# Swapping residues in an antibody against the At2g42470 MATH domain

The target is the MATH domain of the Arabidopsis thaliana MATH domain and coiled-coil domain-containing protein At2g42470.

Target sequence: QTSFTFEIDNFLEKGDAISPIFISGGCEWFIRVWQIEDHLAVTLSVPNLESLRYGWERRTKYSFIVLNQSGRELERTFEVEGLFCTELLEWCHPKVMPTNKLQEVCLENNKLIIEVQV

Starting antibody Fv, each chain numbered sequentially: VH: QVQLVESGGGVVRPGRSLRLSCAASGFTFSNYDMNWVRQAPGKGLEWVAYILKGQGFTYYRDSVKGRFTISRDDSKNTLYLQMNSLRTEDTAVYYCARDGFIRKKGTKYYQGMDVWGLGTTVTVSS VL: DIVMTQSPLSLSVTPGEPASISCRSSQSLDFENGPVFLDWYLQKPGHSPQLLIYLVSKRFSGVPDRFSGSGSGTEYTLKISRVEAEDVGVYYCMQKFNFRITFGQGTKLEIK

Here is the predicted structure of the unmutated complex.
Amino acid sequence: QTSFTFEIDNFLEKGDAISPIFISGGCEWFIRVWQIEDHLAVTLSVPNLESLRYGWERRTKYSFIVLNQSGRELERTFEVEGLFCTELLEWCHPKVMPTNKLQEVCLENNKLIIEVQV
Amino acid sequence: QVQLVESGGGVVRPGRSLRLSCAASGFTFSNYDMNWVRQAPGKGLEWVAYILKGQGFTYYRDSVKGRFTISRDDSKNTLYLQMNSLRTEDTAVYYCARDGFIRKKGTKYYQGMDVWGLGTTVTVSS
Amino acid sequence: DIVMTQSPLSLSVTPGEPASISCRSSQSLDFENGPVFLDWYLQKPGHSPQLLIYLVSKRFSGVPDRFSGSGSGTEYTLKISRVEAEDVGVYYCMQKFNFRITFGQGTKLEIK
């Protein structure tokens, strides 16, 4: 299991953000951090499909964590096991943090910090 | 005046290439995911390709994968569709469309494809 | 791909009367209690498509409240409480799942 930390400046103004590619388990990933309805949502996705062998599959455990500037955990999703394949390129946790709490976190430091454990 | 304007359509023989452009104005183009959607004569809507903002990751319907390339140039506020190895079944009006959002009380809410261009016609025939 | 099947394919309605269009998906769109990305679009004759409803039931800005959407699982419905002449056109449902977007085949609405 590997962790990746994505820091997003000025998230409330941006409204969503897409991470650079990161590597876990020999596989490339990216996340989208966005707002859907009344919650912060995070989606874990597979890029660069053309470089993957036919019939590829990944059964992966993942979770998302919202951190403050000092590294303290503010919210954590359940660890989920997801199957990723040609038909299932992404999995979303649609309710990582309520938007009213998100607004408080972002106004304090003008940053949103997401840790992805894959 | 939020606007999308497609161009580059035309009549070509099978196996040839065309490049479509979609010029965006009246909004910050770099903040939006973008789509190409097509409509064959007398037929319904068919999604073609999707490009995310930022890193510009791309996704395609299976029937065009390997032949079509969606791309964007945020400095020119322009979306592109490079269409290679064209087939008669690619004949359609091609629309560009943005994935929209709205802000309420500081929170950004996803909306569907809220702005569409007028379309540009591609005809692939012998 | 998820197949979206609309019913009916054609609908003729007397002005002032209600209309209902259904959209069935080949698999459930309810994804782990997350939002369902199901939209409705109207294409008026000679025009580009326009967004009516997003996220199953939310009306896009400027869409009259006589339009409503509902549904869950594999079954979704667009209702028009009182059809007006300006409502003529082809209605499409659309789903967005895993970067794979599919439209229904369309429902043509005409005035009697």
């Amino acid at each position: 299991q590997t962790s990746f930390t994505f820091e997003i400046d000025n998230f409330l103004e941006k409204g969503d953000a897409i991470s650079p590619i990161f590597i876990s388990g020999g596989c490339e990933w990216f996340i989208r951090v966005w707002q859907i309805e009344d919650h912060l949502a995070v989606t874990l996705s597979v890029p660069n499909l053309e470089s993957l062998r036919y019939g590829w599959e990944r059964r992966t455990k993942y979770s998302f964590i919202v951190l403050n500037q000092s590294g303290r955990e503010l919210e954590r999703t359940f660890e989920v096991e997801g199957l990723f394949c040609t038909e299932l390129l992404e999995w979303c946790h649609p309710k990582v943090m309520p938007t009213n709490k998100l607004q408080e976190v972002c106004l304090e430091n003008n940053k949103l910090i997401i840790e992805v454990q894959v | 005046q939020v606007q999308l304007v497609e161009s580059g359509g035309g009549v070509v023989r099978p196996g040839r290439s065309l490049r479509l452009s979609c010029a965006a104005s009246g909004f910050t183009f770099s903040n939006y995911d973008m789509n190409w959607v097509r409509q064959a004569p007398g037929k319904g809507l068919e999604w073609v390709a999707y490009i995310l903002k930022g890193q510009g990751f791309t996704y395609y319907r299976d029937s065009v994968k390997g032949r079509f390339t969606i791309s964007r140039d945020d400095s020119k506020n322009t979306l592109y569709l490079q269409m290679n190895s064209l087939r008669t079944e690619d004949t359609a009006v091609y629309y560009c469309a943005r994935d929209g959002f709205i802000r309420k009380k500081g929170t950004k809410y996803y909306q569907g494809m809220d702005v569409w261009g007028l379309g540009t016609t591609v005809t692939v025939s012998s | 791909d998820i197949v979206m099947t609309q019913s009916p394919l054609s609908l003729s309605v007397t002005p002032g009367e209600p209309a209902s269009i259904s959209c069935r998906s080949s698999q459930s769109l309810d994804f782990e209690n997350g939002p369902v990305f199901l939209d409705w679009y109207l294409q008026k004759p000679g025009h580009s498509p326009q967004l009516l409803i997003y996220l199953v039931s939310k009306r896009f800005s400027g869409v009259p409240d006589r339009f409503s959407g509902s549904g869950s699982g594999t079954e979704y419905t667009l209702k028009i409480s009182r059809v007006e002449a300006e409502d003529v056109g082809v209605y499409y449902c659309m789903q967005k799942f895993n970067f794979r977007i599919t439209f229904g085949q369309g429902t043509k609405l005409e005035i009697k």

All structures and binding effects here are predictions rather than measurements, and may be mistaken.

## Heavy-chain L52S

Heavy-chain L52 rests against target I18 and F30. What happens with a small, polar serine?

Prediction: Computed binding drops sharply, and no reliable bound arrangement emerges. This hydrophobic patch probably needs leucine's nonpolar bulk.

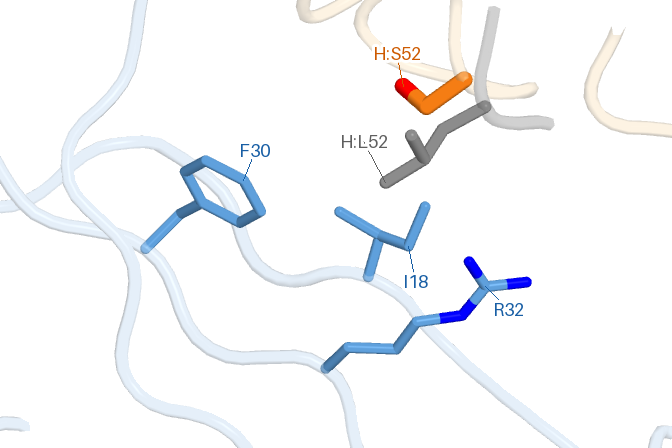
Heavy-chain L52S, with the old side chain gray, the new one orange, and target I18, F30 and R32 blue. Here and below, any dashes link polar atoms that lie close in one sampled model; the text counts only contacts that most of the models share.

## Heavy-chain Y109K + light-chain F31I

Heavy-chain Y109 touches target E37, and light-chain F31 touches target W91. How does replacing both rings fare?

Prediction: The design scores level with its parent, the starting antibody, which stays. Both contacts persist, and lysine hydrogen-bonds to the target E37 backbone, perhaps offset by bonds lost elsewhere.

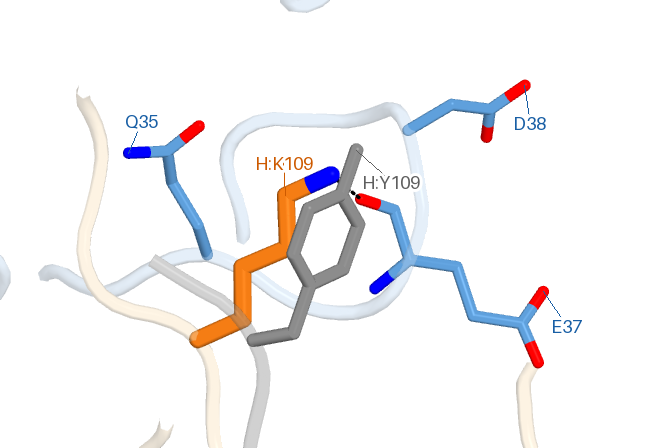
Heavy-chain Y109K beside target Q35, E37 and D38.

## Heavy-chain T107R + light-chain N33Y

Heavy-chain T107 touches target Q35 and hydrogen-bonds to Q103, while light-chain N33 grazes target P94. What do larger residues bring?

Prediction: Computed binding hardly moves, so the parent stays. Arginine reaches target T99 and tyrosine meets target F78 and V80. Losing the Q103 bond and heavy-chain K108's salt bridge to target D16 may cancel those gains.

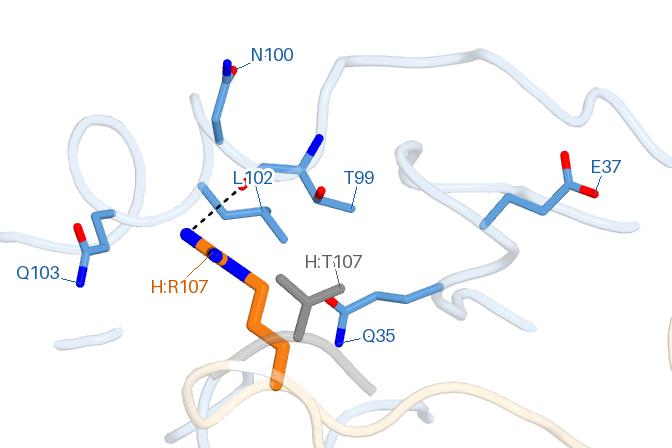
Heavy-chain T107R near target Q35, T99 and Q103.

## Light-chain N98L

Light-chain N98 lies against target L88 and L89, hydrogen-bonding to the backbone of L89 and E90. Does leucine suit these neighbors?

Prediction: The swap is computed to be strongly unfavorable, and the complex cannot be placed confidently. Leucine's side chain cannot hydrogen-bond, which probably matters here.

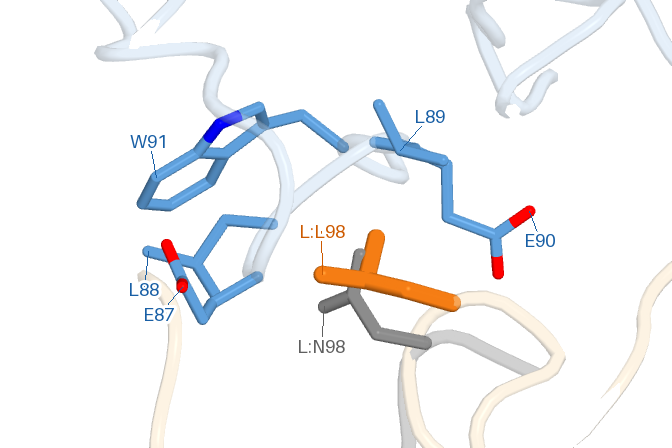
Light-chain N98L along target E87 through W91.

## Heavy-chain R103D

Heavy-chain R103 hydrogen-bonds to the target backbone at L12 and E13. What does reversing its charge do?

Prediction: Computed binding is about unchanged, and the swap is set aside. Aspartate finds no lasting partner, suggesting arginine's bonds are dispensable.

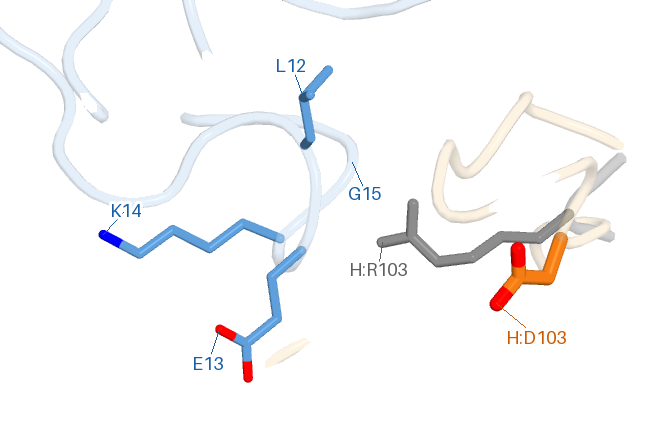
Heavy-chain R103D with target L12 through G15.

## Heavy-chain T107S

Heavy-chain T107 leans on target Q35 and bonds to Q103. Does removing its methyl group matter?

Prediction: Computed binding goes up, and this design becomes the parent. Serine hydrogen-bonds to both glutamines, perhaps because the smaller side chain positions its hydroxyl more freely.

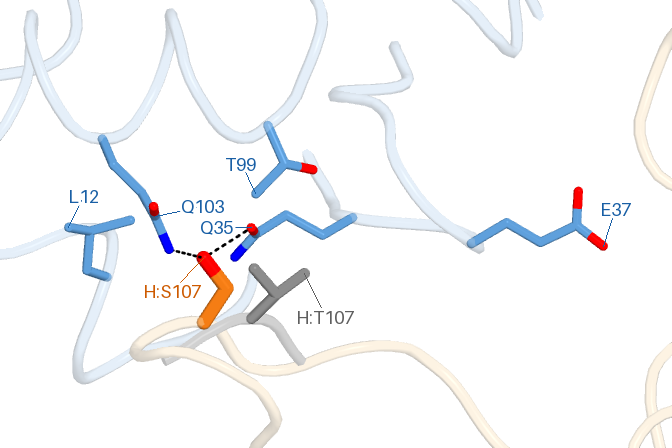
Heavy-chain T107S beside target Q35 and Q103.

## Light-chain F60A

Light-chain F60 has no consistent contact with the target. What comes of trimming it to alanine?

Prediction: The design scores above the parent and replaces it. Alanine makes no steady contact either. Heavy-chain K108 gains a salt bridge to target E13, but no direct contact explains the gain.

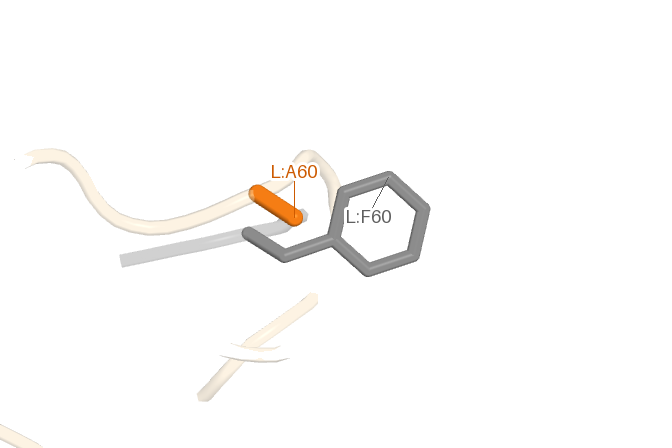
Light-chain F60A, with no target residue near enough to draw.

## Light-chain E32Q + F99S

Light-chain E32 touches target W91, and light-chain F99 covers target L89 and E90. How does removing a charge and a ring turn out?

Prediction: The pair is computed to be favorable and is carried forward. Glutamine adds contact with target L88 and bonds to the E90 backbone, while serine only brushes L89 and E90. This design alone cannot credit either swap.

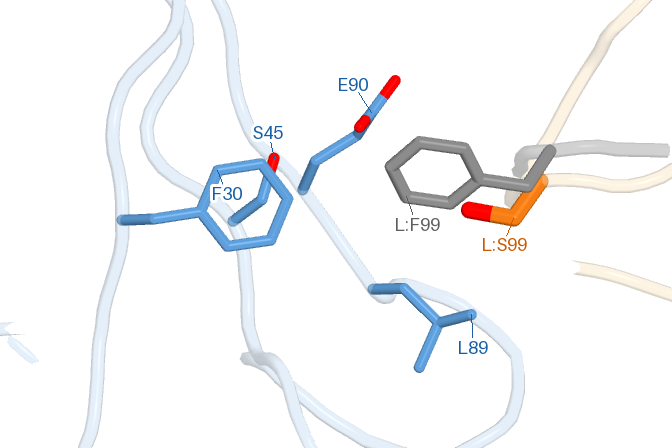
Light-chain F99S near target L89 and E90.

## Heavy-chain F57T + light-chain F31W

Heavy-chain F57 nestles among target I18, I21, F30 and P47, and light-chain F31 now touches target L88. What if the first shrinks and the second grows?

Prediction: Computed binding goes down. Tryptophan meets target W91 and C92, but threonine scarcely reaches target F30. Uncovering the hydrophobic patch is a plausible cause, though neither swap is tested alone.

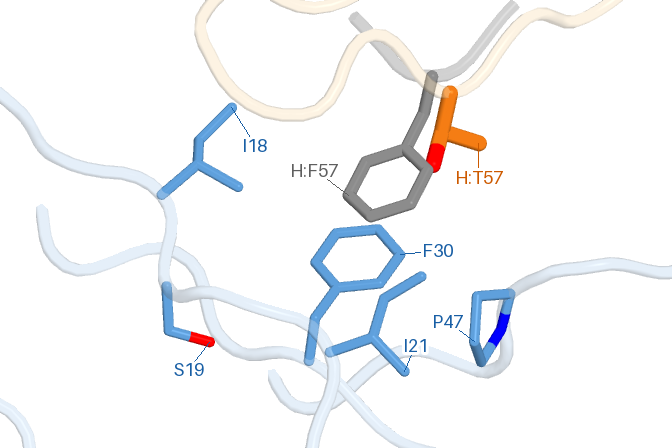
Heavy-chain F57T among target I18, I21, F30 and P47.

## Heavy-chain K53N

Heavy-chain K53 forms a salt bridge with target D16, bonds to its backbone and touches I18. Can a neutral amide stand in?

Prediction: The design scores below the parent. Asparagine hydrogen-bonds to target D16 but cannot balance its charge, and heavy-chain D33, now nearby, may repel it.

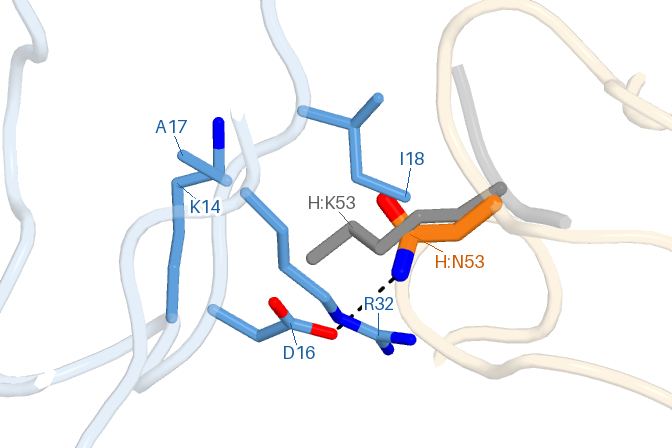
Heavy-chain K53N beside target D16 and I18.

## Light-chain N98F

Light-chain N98 now hydrogen-bonds along the target backbone from T86 to L89. How does an aromatic ring compare?

Prediction: Computed binding falls steeply. Phenylalanine lies against target L88, E90 and W91, which apparently cannot repay the lost backbone bonds.

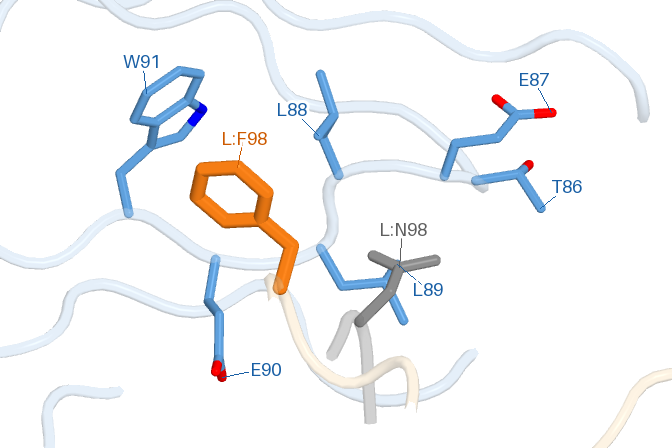
Light-chain N98F along target T86 through W91.

## Light-chain Q32E

Light-chain Q32 touches target L88 and W91 and bonds to the E90 backbone. What does restoring glutamate do?

Prediction: The swap is computed to be roughly neutral, and glutamine stays. Glutamate merely skims target W91, so glutamine's contacts seem to add little. Light-chain F99S therefore probably supplies most of the earlier pair's gain, though its sparse contacts do not show why.

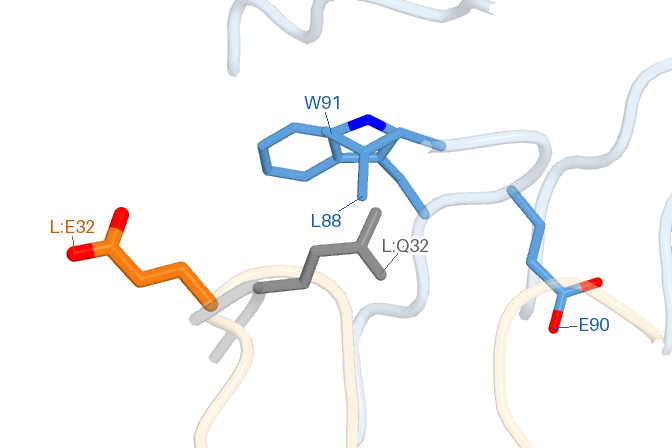
Light-chain Q32E near target L88, E90 and W91.

## Light-chain N98R

Light-chain N98 engages the backbone of target T86 to L89. Can arginine, another hydrogen-bond donor, take over?

Prediction: This swap is computed to be unfavorable. Arginine touches target L88 and E90 and bonds to the E90 backbone instead, probably being too long to reproduce asparagine's geometry.

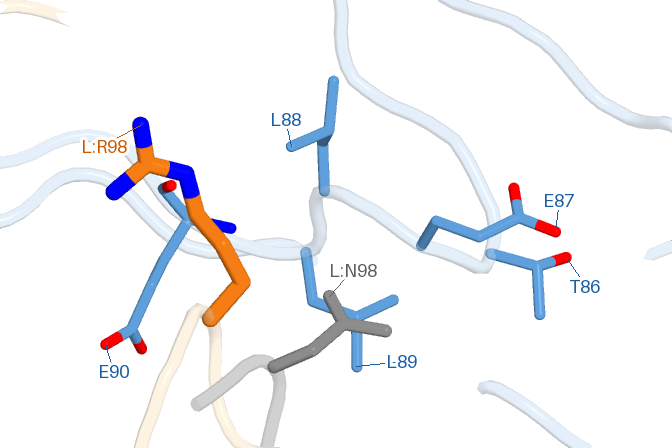
Light-chain N98R beside target T86 through E90.

## Heavy-chain S107I

Heavy-chain S107 hydrogen-bonds to target Q35 and Q103. What about a branched, nonpolar replacement?

Prediction: The design scores slightly below the parent. Isoleucine sits against target Q35, T99 and Q103, which may partly compensate for the missing hydroxyl.

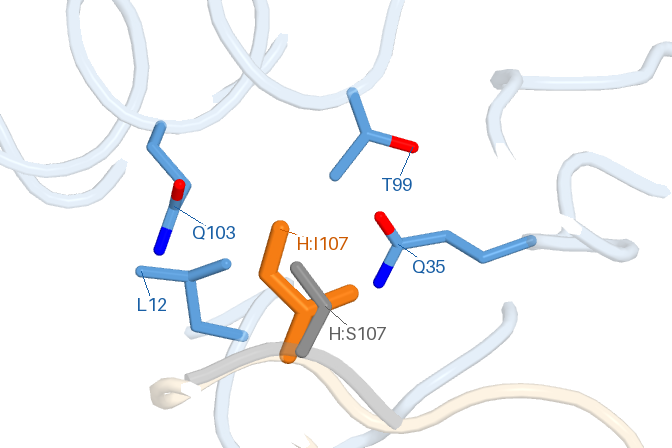
Heavy-chain S107I among target Q35, T99 and Q103.

## Light-chain L55N

Light-chain L55 rests on target I36. Does a polar residue of similar size serve?

Prediction: Computed binding declines. Asparagine makes only glancing contact with target I36 and E37, suggesting that I36 prefers a nonpolar partner.

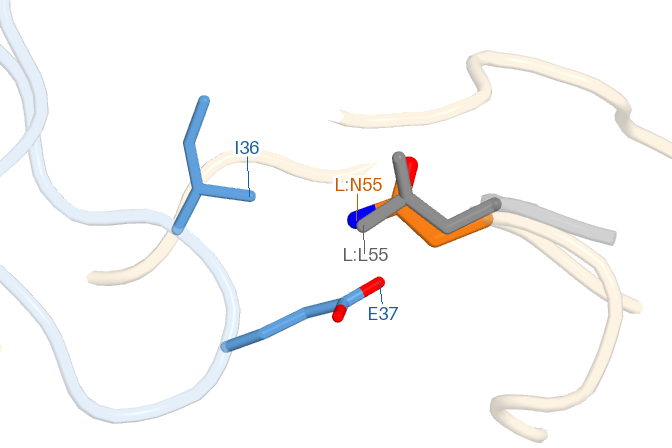
Light-chain L55N near target I36 and E37.

## Light-chain N98M

Besides its backbone bonds, light-chain N98 presses against target E87 and L89. How does flexible methionine fit?

Prediction: It probably scores below the parent, which stays. Methionine contacts target L88, L89 and E90 without hydrogen bonds, again hinting that packing is no substitute here.

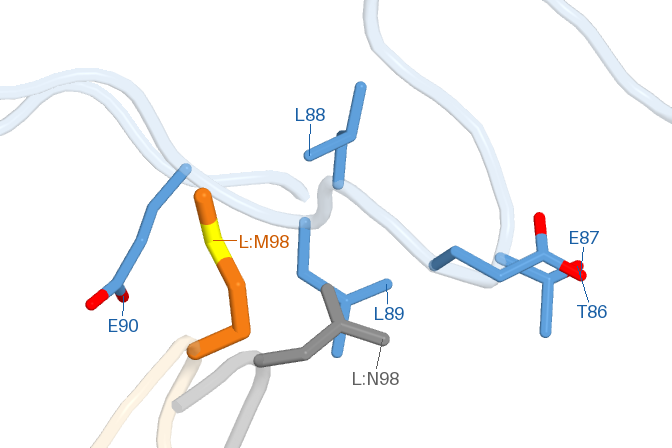
Light-chain N98M along target T86 through E90.

## Heavy-chain K108Q

Heavy-chain K108 touches target E13 and G15 and bonds to the E13 backbone, while its own backbone bonds to target Q35. What changes with glutamine?

Prediction: Computed binding goes down. Most contacts survive, but the E13 bond gives way to a backbone pairing with target L12. Lysine's positive charge likely suits the nearby target acids E13 and D16.

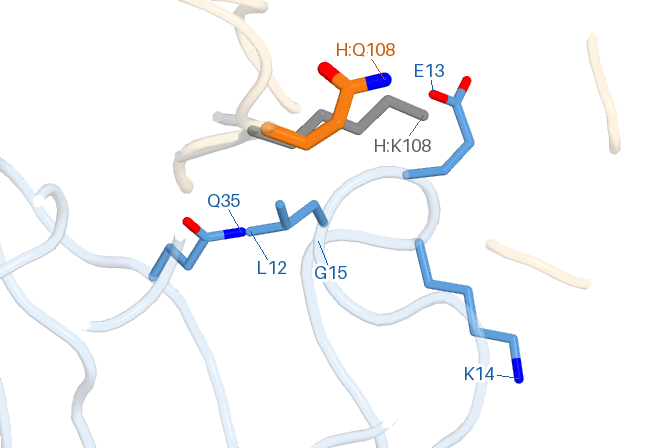
Heavy-chain K108Q with target L12, E13, G15 and Q35.

## Heavy-chain T107S + light-chain E32Q + F60A + F99S

The best design carries these swaps and scores far above the starting antibody, with a confidently predicted interface.

Final sequence: VH: QVQLVESGGGVVRPGRSLRLSCAASGFTFSNYDMNWVRQAPGKGLEWVAYILKGQGFTYYRDSVKGRFTISRDDSKNTLYLQMNSLRTEDTAVYYCARDGFIRKKGSKYYQGMDVWGLGTTVTVSS VL: DIVMTQSPLSLSVTPGEPASISCRSSQSLDFQNGPVFLDWYLQKPGHSPQLLIYLVSKRASGVPDRFSGSGSGTEYTLKISRVEAEDVGVYYCMQKFNSRITFGQGTKLEIK

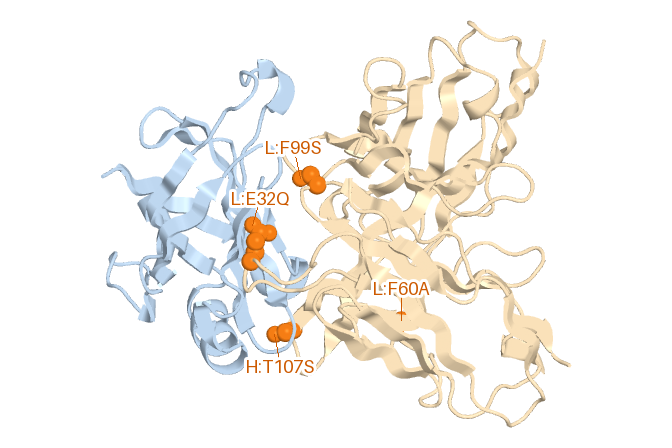
The final complex, with the target pale blue, the antibody pale orange and the changed side chains as orange spheres.

## What this target wants

The predictions favor hydrophobic cover for the target patch around I18 and F30, from heavy-chain L52 and probably F57, and for target I36, from light-chain L55. They favor positive charge at heavy-chain K53 and K108, near target D16 and E13. Heavy-chain D33 pairs with target R32, though no swap tests it.

Elsewhere they prefer compact polar side chains: above all light-chain N98, along the backbone of the target T86 to L89 loop, and more mildly serine at heavy-chain 107, between target Q35 and Q103. Alanine at light-chain 60, and probably serine at light-chain 99, also raise computed binding, for unclear reasons.

The changes to avoid, on these predictions, are making the hydrophobic contacts polar, neutralizing either lysine, and trading light-chain N98's hydrogen bonds for bulk.